Q: What chemical problem does this site on a bacterial thioredoxin-dependent peroxiredoxin pose for a binder?

A: It consists mostly of loops, with exposed hydrophobic side chains lying beside positive charges and backbone polar groups. A binder has to cover the greasy parts without stranding the polar ones. All structures and binding effects here are computational predictions, with no experimental measurements behind them.

Q: The target sequence is: MALNPGDPAPSLSIRNQSGKTVKLSDYSGKYVLLYFYPKDNTPGCTIEAKSLRDHYAEFTKLNAVILGVSKQDETSHKEFISQHQLPFDLLVDSDGTLAKSVGVDSIPVVGLLKRQSVLIDPAGRIAKIYRDVDAGKHAEEVLADIQKVQKQPKQK

The starting design, a 63-residue minibinder, is: SSFREKLFAAASLLMEQLGDEWEPQLRQNMKKMSEEERRMMEEVMNSPEFQEILEEWRRRRRQ

Structure prediction before any mutation:
Amino acid sequence: MALNPGDPAPSLSIRNQSGKTVKLSDYSGKYVLLYFYPKDNTPGCTIEAKSLRDHYAEFTKLNAVILGVSKQDETSHKEFISQHQLPFDLLVDSDGTLAKSVGVDSIPVVGLLKRQSVLIDPAGRIAKIYRDVDAGKHAEEVLADIQKVQKQPKQK
Amino acid sequence: SSFREKLFAAASLLMEQLGDEWEPQLRQNMKKMSEEERRMMEEVMNSPEFQEILEEWRRRRRQ
């Protein structure tokens, strides 16, 4: 089933880089940016993660949490976090179940996840889906979108 | 034709998504392919059509 803005986000639970189960319901009342990326410690993925890190205080001011998602395991995610001092969790979507549930595409043949994102609002509903993400500009794009949603709440 | 088309798409997306890491990543995945699939991948990577895509991608990165 395709997801659209306004739909409830799937209720999923998935392990983070430390093996701790993260549930989307844990972030009720907050914006959640699920940003999907192909692989830890590659140039584009590093640019994206560092840009999100550098804007992290702005996300916090807007009551937003960032969660990264790729198929690499806990060890790879821990290393990526440590090497770049990332202040947010990375989720282990080893079989792509989370990506599929929110309609994020994979690269054919190799199965790595595309650079796409899903913004979830404080009520647990899809606020926006980003299918064509620019690694260096995405943080500012999402911050602007959160501010726009906060100024013009949905009618009914 | 569909597997060949998927290989071209995969290589193009890897170039966009991973930059210079595209070929090491693809070769790592080739280790898990069948012998037939590996031969098709090598044929694709050696083809003139693929080399034109690769050269165009390299050119665009300098702009």
């Amino acid at each position: 089933m395709a997801l659209n803005p306004g739909d409830p986000a799937p209720s999923l639970s998935i392990r983070n880089q430390s093996g701790k189960t993260v549930k989307l319901s844990d972030y009720s009342g907050k914006y959640v940016l699920l940003y999907f990326y192909p692989k830890d410690n590659t140039p584009g993925c590093t640019i994206e993660a560092k840009s999100l890190r550098d804007h992290y205080a702005e996300f916090t001011k807007l009551n937003a949490v960032i969660l990264g998602v790729s198929k690499q395991d806990e060890t790879s995610h821990k290393e990526f976090i440590s090497q770049h001092q990332l202040p947010f969790d990375l989720l282990v979507d080893s079989d792509g179940t989370l990506a599929k549930s929110v309609g994020v595409d994979s690269i054919p043949v190799v199965g790595l996840l595309k650079r796409q994102s899903v913004l979830i609002d404080p009520a647990g509903r899809i606020a926006k889906i980003y299918r064509d993400v620019d690694a260096g500009k995405h943080a500012e794009e999402v911050l602007a979108d959160i501010q726009k949603v906060q100024k013009q709440p949905k009618q009914k | 034709s569909s597997f060949r088309e998927k290989l071209f798409a995969a290589a193009s997306l890897l170039m966009e998504q991973l930059g210079d890491e595209w070929e090491p990543q693809l070769r790592q995945n080739m280790k898990k392919m069948s012998e037939e699939e590996r031969r098709m991948m090598e044929e694709v990577m050696n083809s003139p059509e693929f080399q034109e895509i690769l050269e165009e991608w390299r050119r665009r990165r300098r702009q």

How do they meet?

A: On the binder's first helix, Leu7, Ala10, Leu13 and Leu14 cover the target's hydrophobic stretch from Ile107 to Val110. Binder Gln17 hydrogen-bonds with target Arg115, and binder Leu18 rests on target Pro38 and Thr42. From the second helix, Gln25 hydrogen-bonds to target Lys39, and Asn29 to the backbone of target Val110. This design is our initial reference. Every substitution is in the binder, and a mutant that beats the reference replaces it.

Q: What verdict would you give lysine 6 to tyrosine, leucine 13 to tryptophan, glutamine 17 to leucine and glutamine 25 to leucine?

A: Very unfavourable; predicted binding falls sharply. The mutant cannot be placed reliably on the target. Leucine side chains cannot make the hydrogen bonds the glutamines offer to target Arg115 and Lys39, which may matter, but the four substitutions cannot be judged separately.

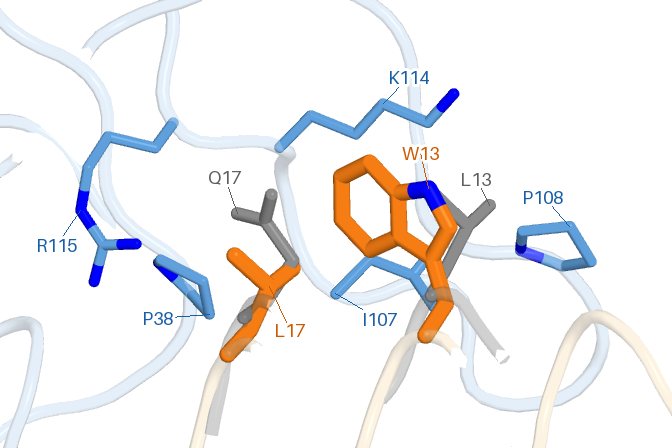
Glutamine 17 to leucine and leucine 13 to tryptophan near target Ile107, Pro108 and Arg115, with old side chains gray, new ones orange and target residues blue. Throughout, dashed lines are the polar contacts of just the one model drawn; the discussion ignores those that don't recur across predictions.

Q: With leucine 13 to tyrosine, leucine 14 to phenylalanine, glutamine 25 to tyrosine and asparagine 29 to arginine, would binding suffer?

A: Yes, badly, the predictions say. No dependable arrangement emerges. In the reference, both leucines lie against target Ile107 and Asn29 meets target Val110. All four replacements are larger, so crowding is plausible.

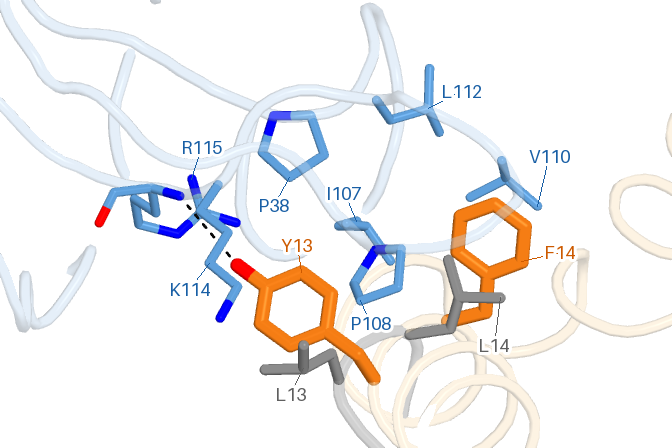
Leucine 13 to tyrosine and leucine 14 to phenylalanine near target Ile107, Pro108 and Val110.

Q: Would swapping the reference for the methionine 33 to tyrosine mutant improve our hit?

A: Yes, a large predicted improvement. From a binder loop, Met33 only grazes target Val109. Tyr33 sits against that valine and hydrogen-bonds to its backbone. Tyrosine probably suits the spot because it offers a ring for the greasy side chain and a hydroxyl for the exposed backbone. This becomes the reference.

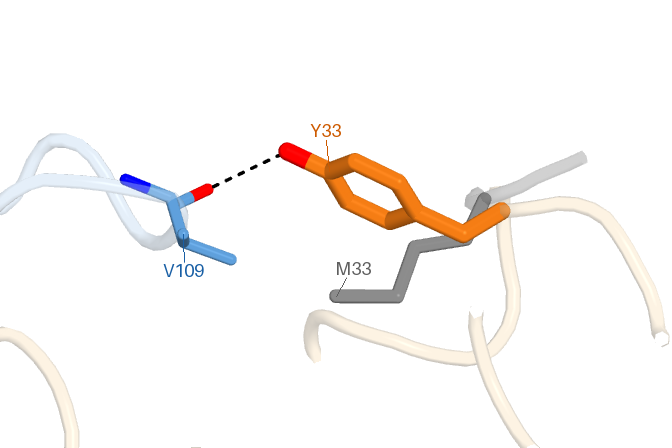
Methionine 33 to tyrosine beside target Val109.

Q: How would you describe the impact of leucine 7 to glutamate, alanine 9 to lysine, leucine 13 to asparagine and glutamine 25 to asparagine?

A: Strongly negative, most likely. The modelled binder shifts position, and none of the new residues keeps a lasting contact. Leu7 and Leu13 previously cover target Val109, Ile107 and Pro108, so polar replacements may be poor partners for that greasy surface. The hydrogen bond to target Lys39 also goes.

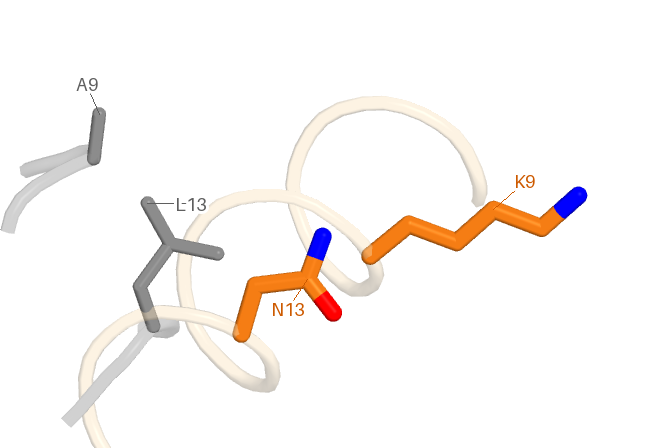
Leucine 13 to asparagine and alanine 9 to lysine, with the old binder laid onto the new pose and no target residue close enough to draw.

Q: Will lysine 6 to arginine with asparagine 29 to threonine let the binder engage the target more strongly?

A: Yes, more strongly in the prediction. Arg6, like the lysine, only brushes target Pro108 and Val109. Thr29 stays against target Val110 but gives up the backbone hydrogen bond, while binder Gln17 gains contact with target Lys114. Threonine's methyl group may suit the valine, though the contacts do not clearly explain the gain. Both substitutions are carried forward.

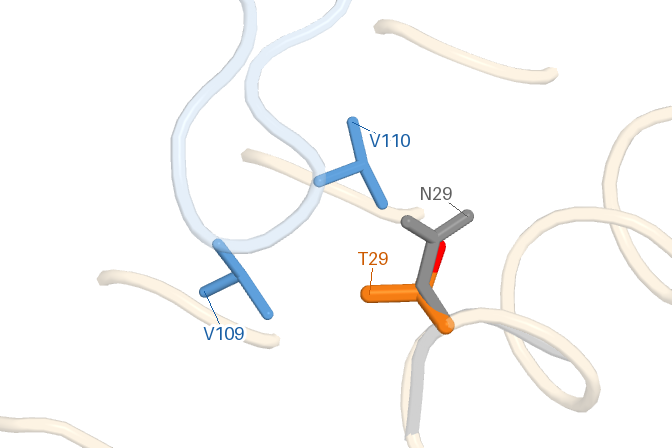
Asparagine 29 to threonine beside target Val109 and Val110.

Q: What is your verdict on arginine 6 to lysine, glutamine 28 to glutamate, threonine 29 to asparagine and tyrosine 33 to methionine?

A: Very unfavourable; computed binding drops steeply. Glu28, on the second helix, gains a salt bridge with target Lys39, but the other substitutions undo the earlier advances. The tyrosine's hold on target Val109 disappears, as does binder Gln17's contact with target Lys114. One new salt bridge apparently cannot compensate.

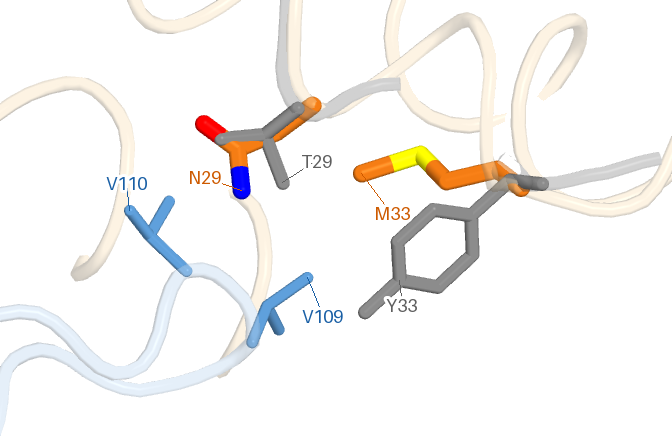
Threonine 29 to asparagine and tyrosine 33 to methionine near target Val109 and Val110.

Q: Would binding suffer from arginine 6 to lysine, serine 12 to valine, glutamine 17 to tyrosine and threonine 29 to asparagine?

A: No, it is expected to hold steady. Tyr17 spreads across target Pro38, Ile107, Lys114 and Arg115, still hydrogen-bonding to the arginine's backbone, and Asn29 regains its bond to target Val110. However, binder Leu13, Leu14 and Leu18 each lose some contact, and position 12 stays uninvolved. Gains and losses may cancel. The reference stays.

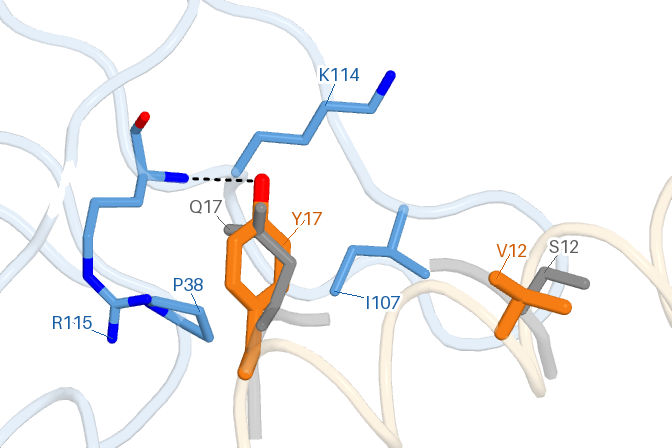
Glutamine 17 to tyrosine and serine 12 to valine, with target Pro38, Ile107, Lys114 and Arg115.

Q: Would a mutant with serine 2 to threonine, leucine 13 to glycine, glutamine 25 to glutamate and glutamine 28 to glutamate improve on the reference?

A: Yes, a predicted improvement. Glu25 turns the hydrogen bond with target Lys39 into a salt bridge and lies against both that lysine and target Leu112. Gly13 surrenders most of the leucine's contact, while binder Ala9 settles against target Pro108. Thr2 and Glu28 make no lasting contact. The charge pair is a plausible contributor, although this mutant does not isolate it. All four enter the reference.

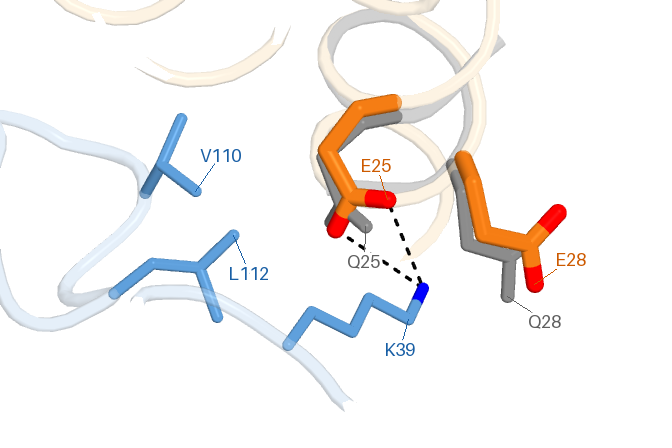
Glutamine 25 to glutamate and glutamine 28 to glutamate, with target Lys39, Val110 and Leu112.

Q: What is the impact of glutamate 5 to aspartate, arginine 6 to lysine, glutamine 17 to glutamate and glutamate 25 to phenylalanine?

A: Strongly negative, by prediction. Glu17 forms a salt bridge with target Arg115 but loses the glutamine's backbone hydrogen bonding. Phe25 adds contact with target Val110 but cannot pair with Lys39's charge. Lys6 sits more loosely by target Val109, and position 5 stays clear. The lost polar pairings may outweigh the additions.

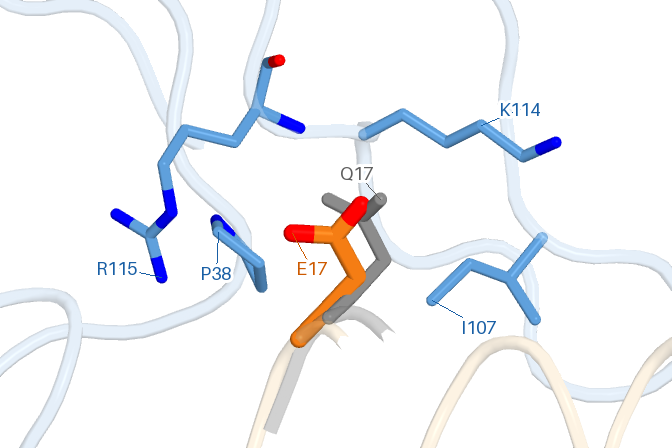
Glutamine 17 to glutamate near target Ile107, Lys114 and Arg115.

Q: Will glutamate 25 to tyrosine with leucine 26 to phenylalanine let the binder engage more strongly?

A: No, less strongly in the model. Both rings rest on target Val110, which Leu26 only skims, and hydrophobic contact grows elsewhere too. Yet the salt bridge to target Lys39 is gone, suggesting that extra coverage does not replace it.

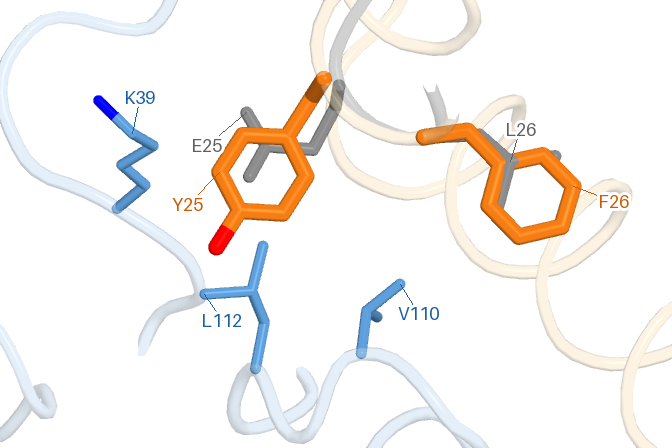
Glutamate 25 to tyrosine and leucine 26 to phenylalanine near target Lys39, Val110 and Leu112.

Q: What verdict would you give arginine 6 to glycine with glutamate 25 to aspartate?

A: Very unfavourable; predicted binding goes far down. The mutant has no trustworthy placement. Glycine removes a side chain that now rests on target Val109 and may loosen the first helix, while aspartate shortens the partner of target Lys39. Either could contribute.

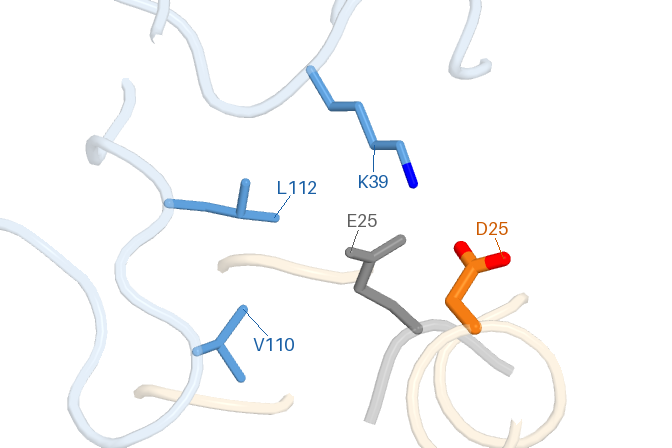
Glutamate 25 to aspartate, laid onto the earlier design's pose, near target Lys39, Val110 and Leu112.

Q: With leucine 18 to tyrosine, glutamate 25 to isoleucine, threonine 29 to tryptophan and tyrosine 33 to isoleucine, would binding suffer?

A: Yes, it is expected to suffer greatly. The complex is too uncertain to read new contacts from. The mutant removes the groups that bond to target Lys39 and the Val109 backbone, and adds bulk where the reference already meets target Pro38, Thr42 and Val110. No single cause can be singled out.

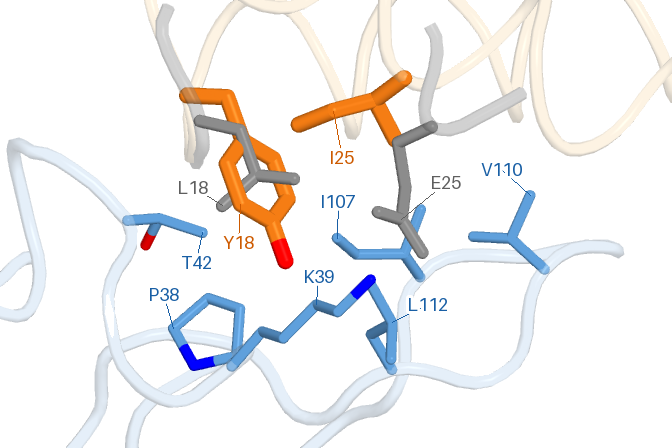
Leucine 18 to tyrosine and glutamate 25 to isoleucine near target Pro38, Lys39, Thr42 and Leu112.

Q: Would swapping the reference for glutamate 25 to aspartate alone improve our hit?

A: No, a predicted setback. Asp25 keeps the salt bridge but no longer nestles against target Lys39 and Leu112. Binder Tyr33 also loses its hydrogen bond, and binder Ala9 leaves target Pro108, although binder Leu7 gains target Val109. Charge alone seems insufficient: glutamate's extra carbon probably supplies both reach and contact.

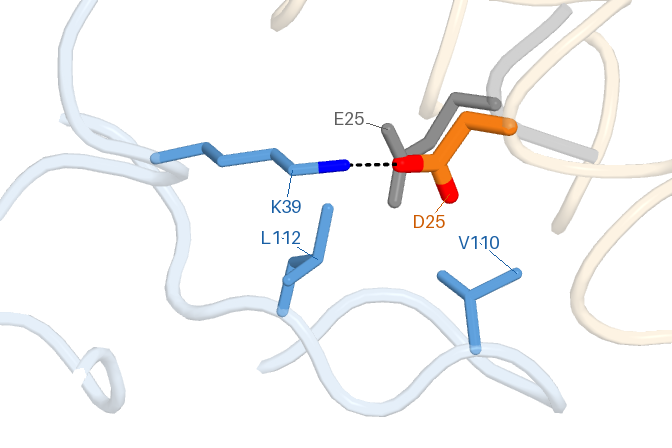
Glutamate 25 to aspartate beside target Lys39, Val110 and Leu112.

Q: How would you describe the impact of alanine 10 to tyrosine?

A: Severely negative, most likely. No credible complex is predicted. In the reference, Ala10's methyl group sits directly against target Val109, so the first helix probably lies too close there to admit a ring.

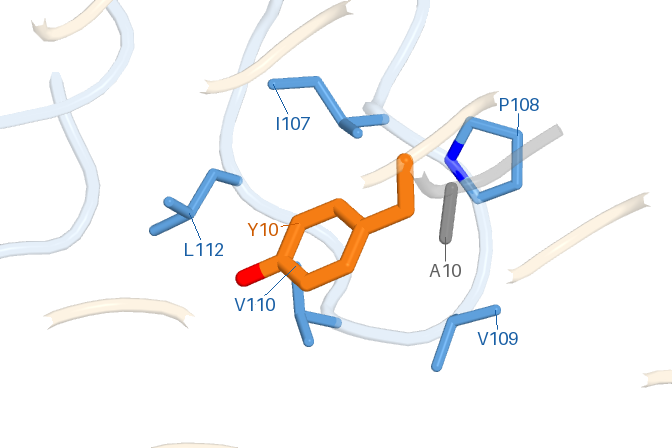
Alanine 10 to tyrosine near target Ile107, Pro108, Val109 and Val110.

Q: Will phenylalanine 3 to tyrosine with leucine 7 to isoleucine give stronger engagement?

A: No, predicted engagement is weaker. Near the start of the first helix, Phe3 rests on target Val109 and Leu7 grazes it; neither replacement stays in touch. Binder Glu16 also ends up near the like charge of target Asp132. Even conservative changes can apparently disturb the fit around this valine.

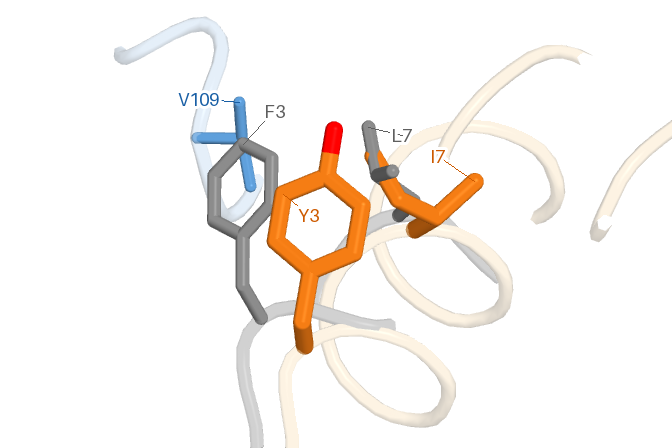
Phenylalanine 3 to tyrosine and leucine 7 to isoleucine near target Val109.

Q: What is your verdict on arginine 6 to tyrosine with glutamate 21 to proline?

A: Very unfavourable; modelled binding falls a long way. Tyr6 only brushes target Val109, where the arginine makes fuller contact. Pro21 loses a faint contact with target Pro43, and binder Tyr33 loses its hydrogen bond. Proline might distort the second helix, but its effect cannot be separated from the tyrosine's.

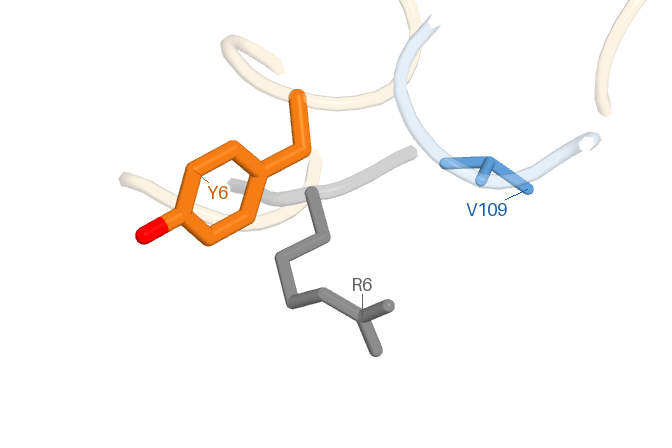
Arginine 6 to tyrosine beside target Val109.

Q: If glutamate 25 to methionine were made, would binding suffer?

A: Yes, it is predicted to suffer. Met25 still lies against target Lys39 and Leu112, but the salt bridge is gone. This complements the aspartate mutant: neither length without charge nor charge without length matches glutamate.

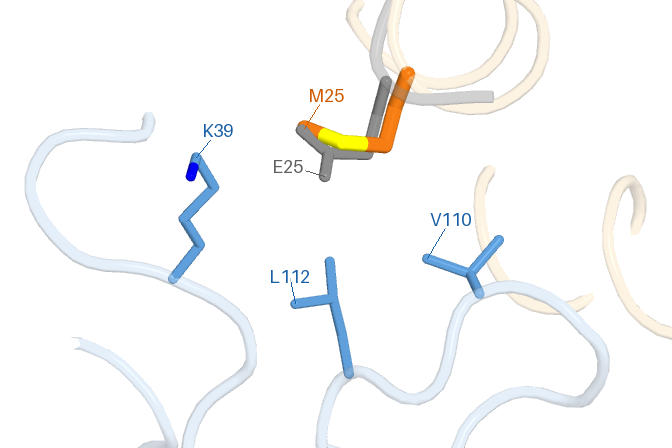
Glutamate 25 to methionine beside target Lys39, Val110 and Leu112.

Q: Would glutamate 25 to serine with threonine 29 to isoleucine improve on the reference?

A: No, a large computed setback. Ile29 extends its contact from target Val110 to Leu112, but Ser25 hardly reaches target Lys39. Serine lacks both the length and the charge of glutamate, a likely cost, though isoleucine may contribute too.

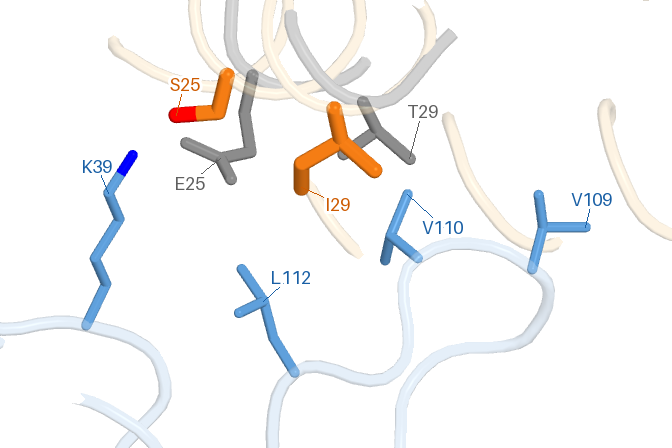
Glutamate 25 to serine and threonine 29 to isoleucine near target Lys39, Val110 and Leu112.

Q: What is the impact of glutamine 17 to aspartate with threonine 29 to isoleucine?

A: Strongly negative, the predictions suggest. Asp17 gains a salt bridge with target Arg115 and contacts with target Pro38 and Thr42, but abandons Ile107, Lys114 and the backbone hydrogen bonding with Arg115. Ile29 stays on target Val110, while binder Arg6 and Ala9 lose their contacts. As with glutamate at 17, an acid may be a poor trade for the amide, though neither appears alone.

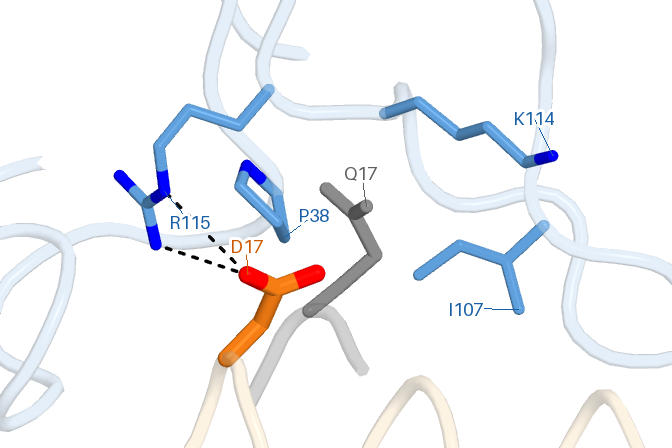
Glutamine 17 to aspartate near target Pro38, Ile107, Lys114 and Arg115.

Q: Which design is best overall?

A: The reference carrying Thr2, Arg6, Gly13, Glu25, Glu28, Thr29 and Tyr33. It is predicted to bind far better than the start, with a confidently modelled interface.

Its sequence is: STFRERLFAAASGLMEQLGDEWEPELRETMKKYSEEERRMMEEVMNSPEFQEILEEWRRRRRQ

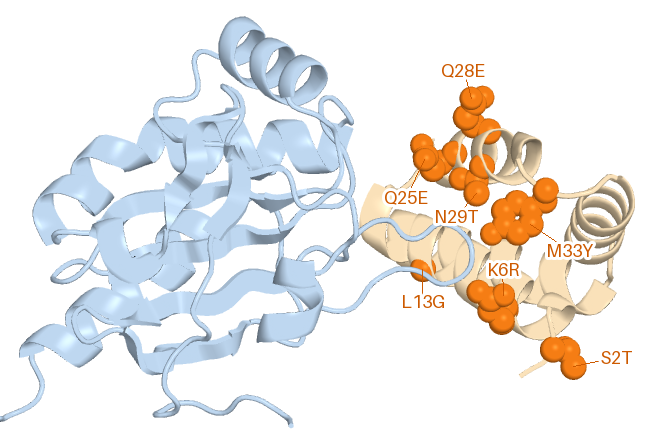
The whole final complex, with the target pale blue, the binder pale orange and side chains that differ from the start as orange spheres.

Q: What does this target want from a binder?

A: The predictions favour a close fit along the target's hydrophobic loop. Binder Phe3, Arg6 and a small Ala10 surround target Val109, and Tyr33 adds both a ring and a backbone hydrogen bond there. Binder Ala9, Leu14 and Thr29 cover target Pro108, Ile107 and Val110, while Leu18 covers target Pro38 and Thr42.

Beside that patch, they favour glutamate at binder position 25, charged for target Lys39 and long enough to meet Leu112. Glutamine at 17 hydrogen-bonds with the backbone at target Arg115, and tyrosine there is tolerated in one combination.

They argue against a ring at position 10, shortening or neutralising Glu25, and giving up Tyr33. Less certainly, since the substitutions come in groups, they discourage acids at 17 and loading the interface with several bulky residues at once.